# Fitting a minibinder to an EVE domain

The surface this binder covers, on an EVE domain-containing protein, is a patch of tryptophan, tyrosine, proline and leucine bordered by charged side chains, many of them positive. The 90-residue minibinder meets it with its second and fourth helices and nearby loops.

Target sequence: MNMNNQRAKTKKESNAPRNFWMVVSDIESFNGTKDHGFENYPLREEHRRKIQRIESGDRILFYVESSKKFSATGFVTSSYREIAKGSWPWQLTNRWTYEIGVRSEVLLQEHEYIDAYQIAPRLEYVKRWAPEDWPLAFQGNLHLLPKADFYLLEEEMKKIQRSK

Starting binder: MSEEERVRLARRIGLAVAARARKGSPDDRFKVMIAANLVMRNDGLSLDSRRIGAYAFAALNKNGEDLEQIDLDFEEKVEAVRLLRRLERQ

Predicted complex (target, then binder):
């Protein structure tokens, strides 16, 4: 078994802790990402400090804010880069915009999206909030998630896809 | 309770929160202001809660600062909102 040779060439990837991100997405950014091959995701400059911590190999969970539902999981395929204003067809701001490389792992159809209200009580991320305040857990654009929450949601999504 | 009564109550509570925050440290006052901004903007919260946030925020942010550029980490958000809620209950 020659696992060591392969590990030696990718040592950095195997040794680095993986971060698990939740992106709070407007529907236009999510649909735009989906419609353009799910290869890049736009991020707003207000979140620069968090964006700078995103690395290739990190995991990403998509939450669609308008429907309050989880839609997809994926991987980060590249760290951020700045992009020119107007590079995205649906860009709505004059501020500098960033993007990261992404790829989907699980991508639900809209009718399959997981309702955050139904699953929130099972998430460690939400339990730090008082019951009346849990919606604040999803406010902002970018959050670090506990590993267990990420995999709970990804597994639920896979179950939905298998039940087809 | 009528809608007008709900608004008047939310205003009273929001202004009381702001007054209590001004008596605290500058740091706590800033946290309450940020928390009020977060609460007023969240459409998943009750309308009464959002109104309280809006009144408290308006009373605390007299300089008209744009807080959308401030991206608190998870622990900071939880702490700030807990302080806001504590001041509401006094």
């Amino acid at each position: 078994m020659n696992m060591n040779n392969q590990r030696a060439k990718t040592k950095k990837e195997s040794n680095a802790p993986r971060n698990f991100w939740m992106v709070v997405s407007d529907i236009e950014s999510f649909n735009g990402t989906k419609d353009h091959g799910f290869e890049n995701y736009p991020l707003r400059e207000e979140h620069r400090r968090k964006i700078q911590r995103i690395e290739s190999g990190d995991r990403i969970l998509f939450y669609v804010e308008s429907s309050k539902k989880f839609s997809a999981t994926g991987f980060v395929t590249s760290s951020y880069r700045e992009i020119a204003k107007g590079s995205w067809p649906w860009q709505l701001t004059n501020r500098w915009t960033y993007e990261i490389g992404v790829r989907s792992e699980v991508l639900l159809q809209e009718h399959e999206y997981i309702d955050a209200y139904q699953i929130a009580p099972r998430l460690e991320y939400v339990k730090r909030w008082a019951p009346e305040d849990w919606p604040l857990a999803f406010q902002g654009n970018l959050h670090l998630l506990p590993k267990a929450d990420f995999y709970l949601l990804e597994e639920e999504m896979k179950k939905i896809q298998r039940s087809k | 309770m009528s809608e007008e009564e709900r608004v008047r109550l939310a205003r009273r509570i929001g202004l009381a929160v702001a007054a209590r925050a001004r008596k605290g440290s500058p740091d706590d006052r800033f946290k309450v202001m940020i928390a009020a901004n977060l609460v007023m903007r969240n459409d998943g919260l009750s309308l009464d809660s959002r109104r309280i946030g809006a009144y408290a925020f308006a009373a605390l942010n007299k300089n008209g600062e744009d807080l959308e550029q401030i991206d608190l980490d998870f622990e900071e958000k939880v702490e700030a909102v807990r302080l806001l809620r504590r001041l509401e209950r006094q």

Nothing here is measured in a lab: both the structures and the effects on binding are computed. Each mutant is made from the baseline, the best design so far, and compared with it. A replacement carries forward only where stated.

## The loop before helix 4, and the helix itself

Does D71H leave binding intact? Prediction: No, it impairs binding severely.

In the binder's loop, D71 hydrogen-bonds to target H47 and forms a salt bridge with target K50. Histidine removes the negative charge that probably suits this spot. The mutant cannot be placed reliably, so its contacts are unknown.

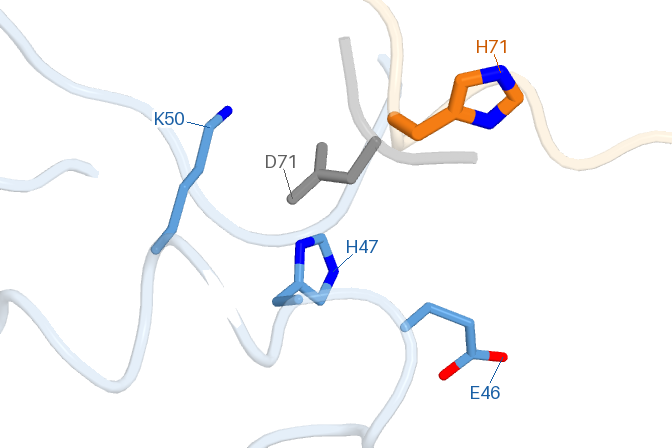
D71H, with the old side chain in gray, the new one in orange, and target E46, H47 and K50 in blue. In every panel, a dashed line is a polar contact in that particular model; some don't hold up in repeat predictions, and the text doesn't count them.

Does R82Q leave binding unchanged? Prediction: Yes, essentially unchanged.

On helix 4, R82 hydrogen-bonds to the backbone of target R128, but also brings like charges together. Glutamine only grazes R128, so the lost bond and the relieved repulsion may cancel. Binder K77 gains a hydrogen bond to the backbone of target L136.

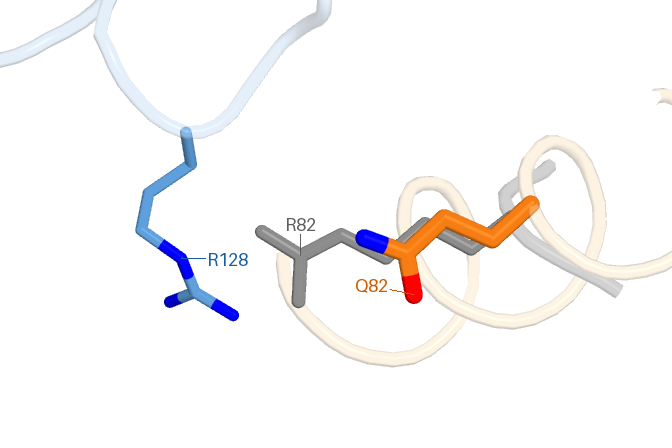
R82Q beside target R128.

Which better describes the E79D mutant: a stronger binder than the baseline, or a weaker one? Prediction: A stronger binder.

Neither acid makes lasting contact with the target from this helix 4 position. Binder D71 now rests against target E46, but the contacts do not clearly explain the gain. E79D joins the baseline.

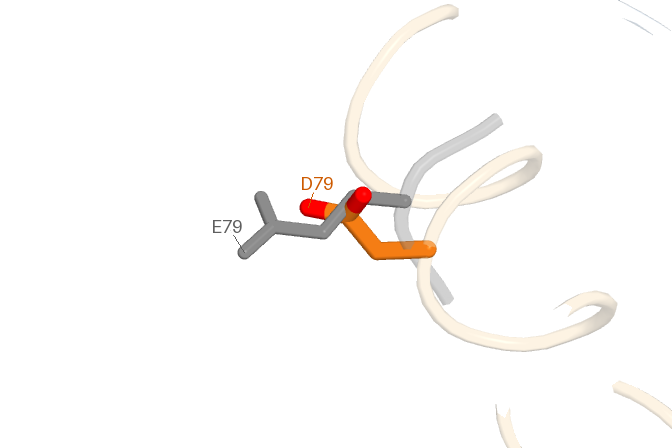
E79D, with no target residue near enough to draw.

Can the Q69L mutant out-bind the baseline? Prediction: No, it falls short.

Binder loop residue Q69 lies against target R95, and leucine loses that contact. A polar side chain may be a better neighbor for the charged arginine.

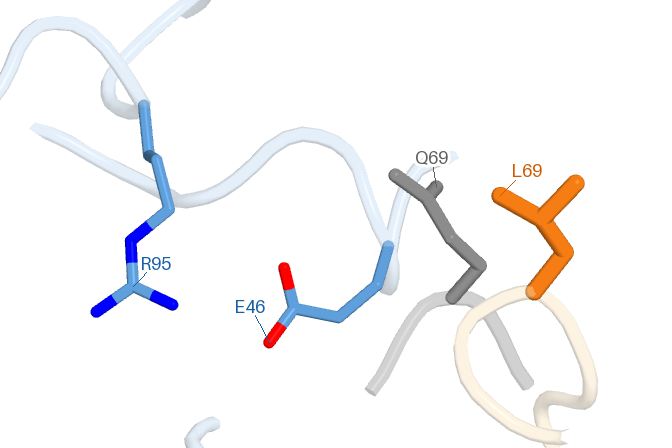
Q69L with target E46 and R95.

## Charges on helices 2 and 4

What is the expected affinity change for the R41E mutant? Prediction: A decrease.

R41, on helix 2, only brushes target Q139, and glutamate finds no regular partner. Binder Q69 also loses contact with target R95. Reversing the charge may act indirectly, though such thin contacts leave the cause unclear.

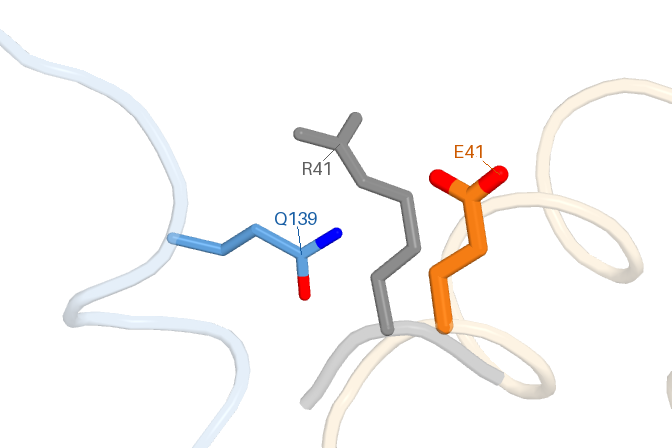
R41E near target Q139.

What does E75W do to the strength of the complex? Prediction: It weakens it greatly.

E75 reaches from helix 4 to form a salt bridge with target R128. Tryptophan is uncharged and much bulkier, and may simply not fit here. That remains an inference, because the mutant yields no trustworthy bound structure.

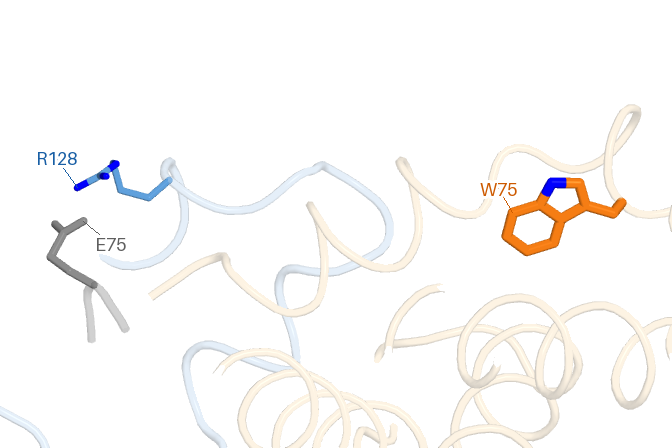
E75W laid onto the earlier design's pose, beside target R128.

## Around target R95 and Y125

Does Q69H leave binding intact? Prediction: Yes, and it improves it.

Where glutamine lies against target R95, histidine makes only glancing contact with R95 and target E46. Farther away, binder V39 meets target L136 and binder K77 hydrogen-bonds to the backbone of target A137, while binder D71 leaves E46. The benefit may come from a small shift in how the binder sits. Q69H joins the baseline.

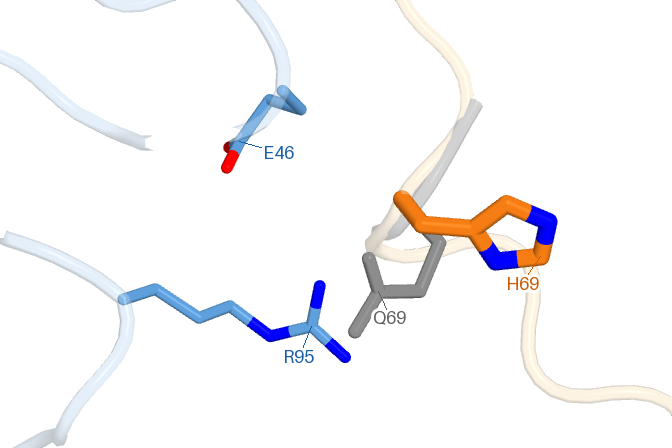
Q69H with target E46 and R95.

Does E68N leave binding unchanged? Prediction: Yes, it stays about level.

Binder loop residue E68 forms salt bridges with target R44 and R95, and neutral asparagine keeps neither. Surface charge pairs compete with water, which may be why these seem dispensable.

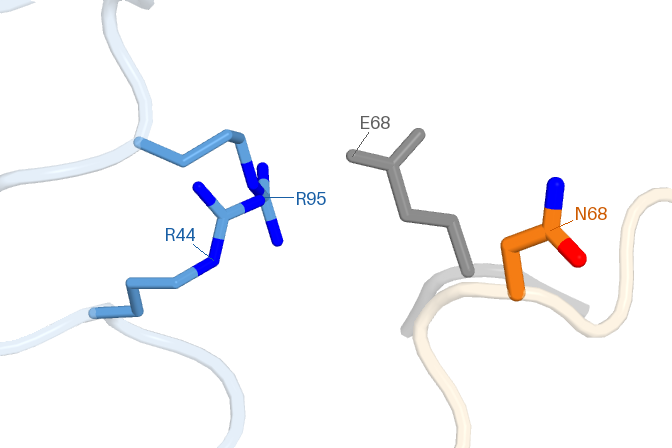
E68N with target R44 and R95.

Is the F74N mutant a stronger binder than the baseline, or a weaker one? Prediction: A stronger one.

On helix 4, F74 presses against target Y125 and R128. Asparagine stays against Y125 and adds hydrogen bonds to its backbone and to target W129. Target R128 also gains packing from binder E75 and a salt bridge from binder D79. Aromatic residues have polar atoms too, and a small amide can pair with them as phenylalanine cannot, which plausibly explains the gain. F74N joins the baseline.

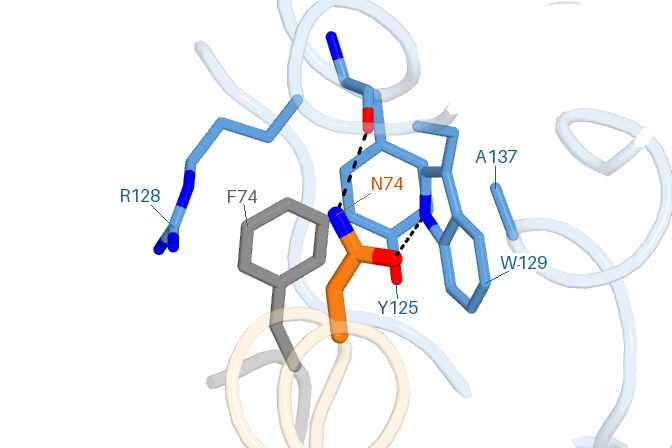
F74N among target Y125, R128, W129 and A137.

Can the H69D mutant out-bind the baseline? Prediction: No, it ties.

In this baseline, binder H69 hydrogen-bonds to target R95 and lies against it. Aspartate makes a salt bridge instead, but sits near negatively charged target E45, and binder D79 loses its bridge to target R128. The gains and losses may balance.

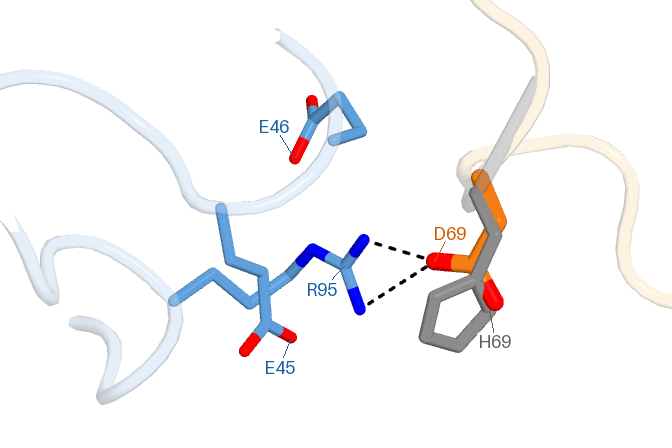
H69D with target E45, E46 and R95.

## The patch around target W129 and L136, and its rim

What is the expected affinity change for the N42D mutant? Prediction: None to speak of.

In the loop after helix 2, binder N42 hydrogen-bonds to target Q139 and the backbone of target P135. Aspartate, lacking the amide's donor group, loses those bonds but stays against P135 and L136. Binder L45 also slips off target D133. Filling the space may matter more here than the bonds do.

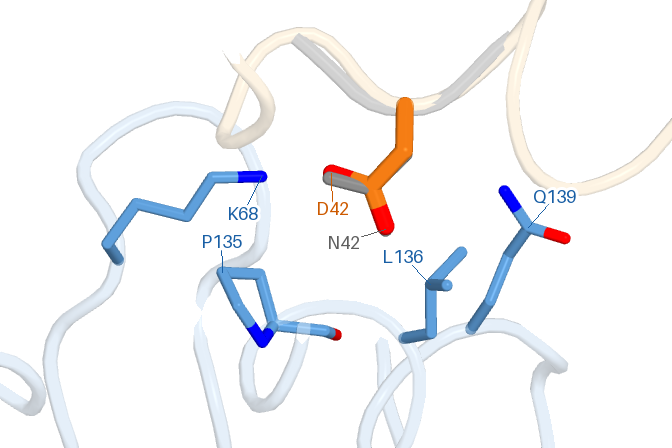
N42D with target K68, P135, L136 and Q139.

What does V78R do to the strength of the complex? Prediction: Nothing notable.

V78, on helix 4, sits against target R128 and W129. Arginine keeps that packing but puts a positive charge beside R128, which loses its salt bridges to binder E75 and D79. The contacts do not explain why this costs so little.

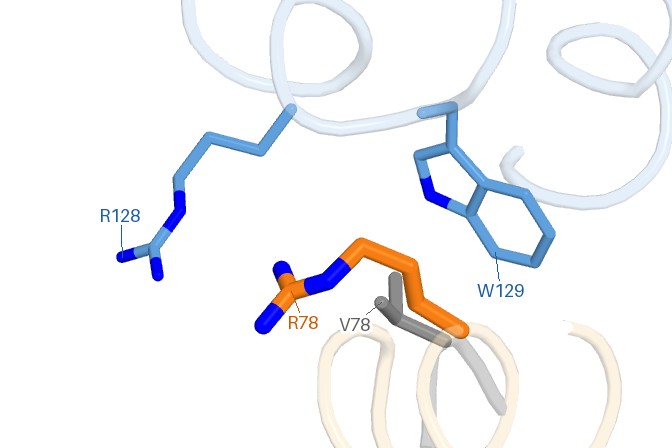
V78R beside target R128 and W129.

Does E68A leave binding intact? Prediction: Yes, essentially untouched.

Binder E68 now lies along target R95 and forms a salt bridge with it, whereas alanine just skims target E46 and R95. As with asparagine, the result suggests that this loop position needs no charge.

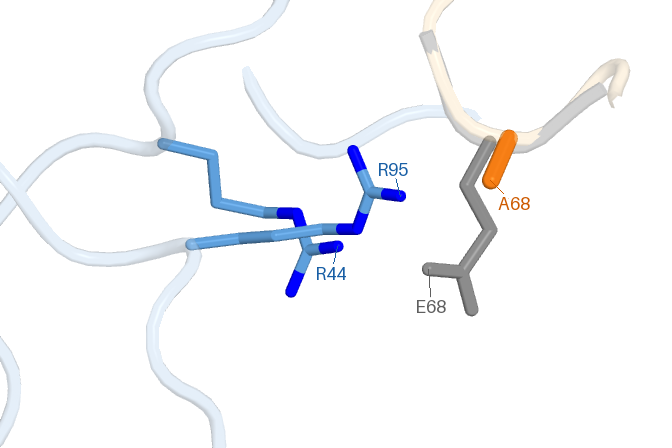
E68A with target R44 and R95.

Does E75D leave binding unchanged? Prediction: Yes, effectively unchanged.

The shorter acid gives up packing against target R128 but keeps the salt bridge. Since V78R loses that bridge without a predicted penalty, tryptophan's trouble at binder position 75 may owe more to bulk than to charge.

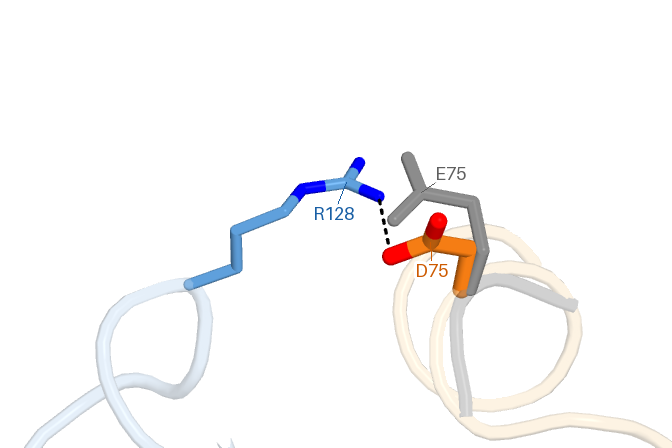
E75D beside target R128.

Which better describes the L45W mutant: a stronger binder than the baseline, or a weaker one? Prediction: A much weaker one.

Binder loop residue L45 nestles against target D133, P135 and L136. Tryptophan gains a hydrogen bond to the backbone of target E132 but loses P135. Neighboring binder N42 also loses its hold on P135 and its packing against target Q139, although binder D71 gains packing against target K50. The large ring probably pries the loop away from the proline.

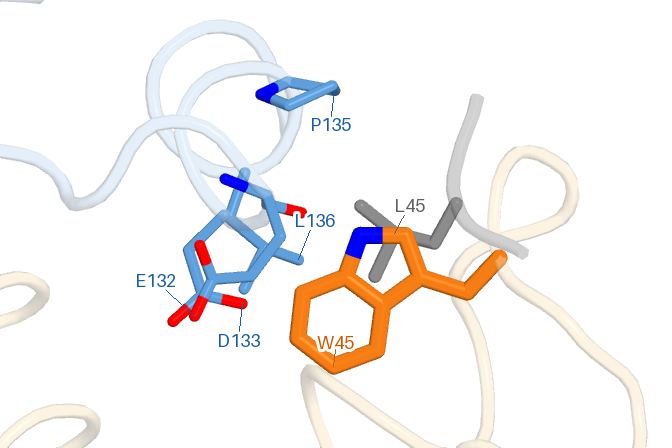
L45W with target E132, D133, P135 and L136.

Can the V78M mutant out-bind the baseline? Prediction: No, the two come out even.

Like valine, flexible methionine reaches from helix 4 to cover target R128 and W129, although R128 loses its packing with binder E75 and its bridge to binder D79. Valine, arginine and methionine all offer a nonpolar stretch, which may be enough here.

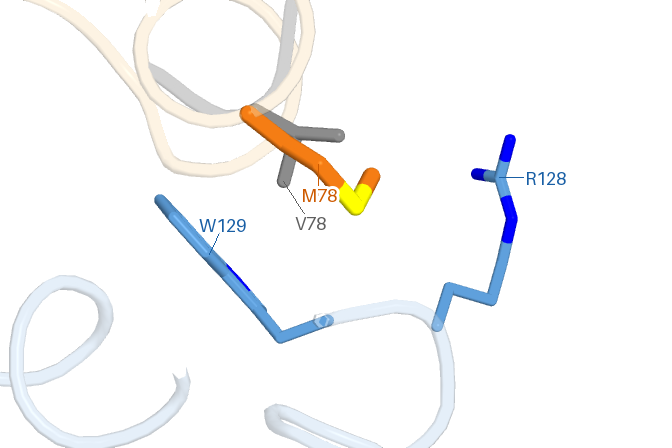
V78M beside target R128 and W129.

What is the expected affinity change for the L72F mutant? Prediction: Next to none.

From this binder loop position, leucine and phenylalanine both scarcely reach target K50. The ring apparently finds no extra surface to cover.

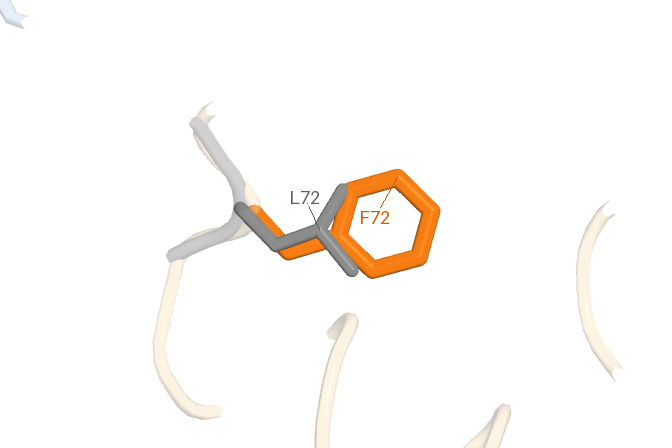
L72F, with no target residue near enough to draw.

## The whole interface

The best design is Q69H/F74N/E79D. It is predicted to bind far better than the starting binder, and its interface is modelled with confidence.

Final binder: MSEEERVRLARRIGLAVAARARKGSPDDRFKVMIAANLVMRNDGLSLDSRRIGAYAFAALNKNGEDLEHIDLDNEEKVDAVRLLRRLERQ

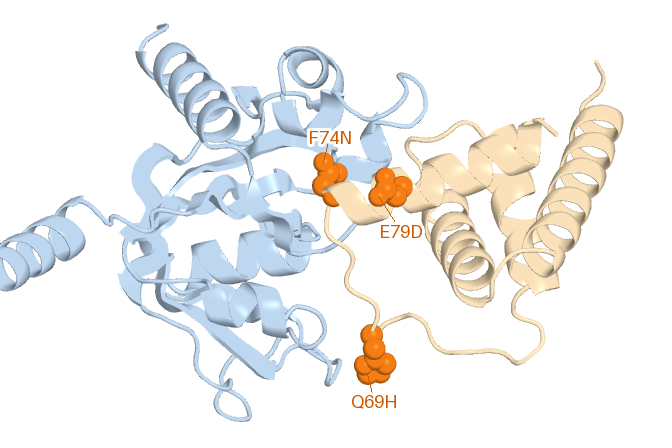
The final complex, with the target in pale blue, the binder in pale orange, and side chains that differ from the start as orange spheres.

The predictions favor modestly sized nonpolar side chains over the target's W129, P135 and L136, supplied by binder V39, L45, V78 and V81, with asparagine or aspartate alongside at 42. Binder L38 and K77 add hydrogen bonds around target Q139, though neither position is varied.

Around that patch, the predictions favor polar binder residues: aspartate at 71 facing target H47 and K50, asparagine at 74 for target Y125 and W129, and histidine or aspartate at 69 beside target R95. Near target R128, either acid serves at binder position 75, and aspartate is preferred to glutamate at 79.

Binder positions 68, 72, 78 and 82 tolerate the replacements tried. The predictions argue against tryptophan at 45 or 75, histidine at 71, leucine at 69, and reversing the positive charge at 41.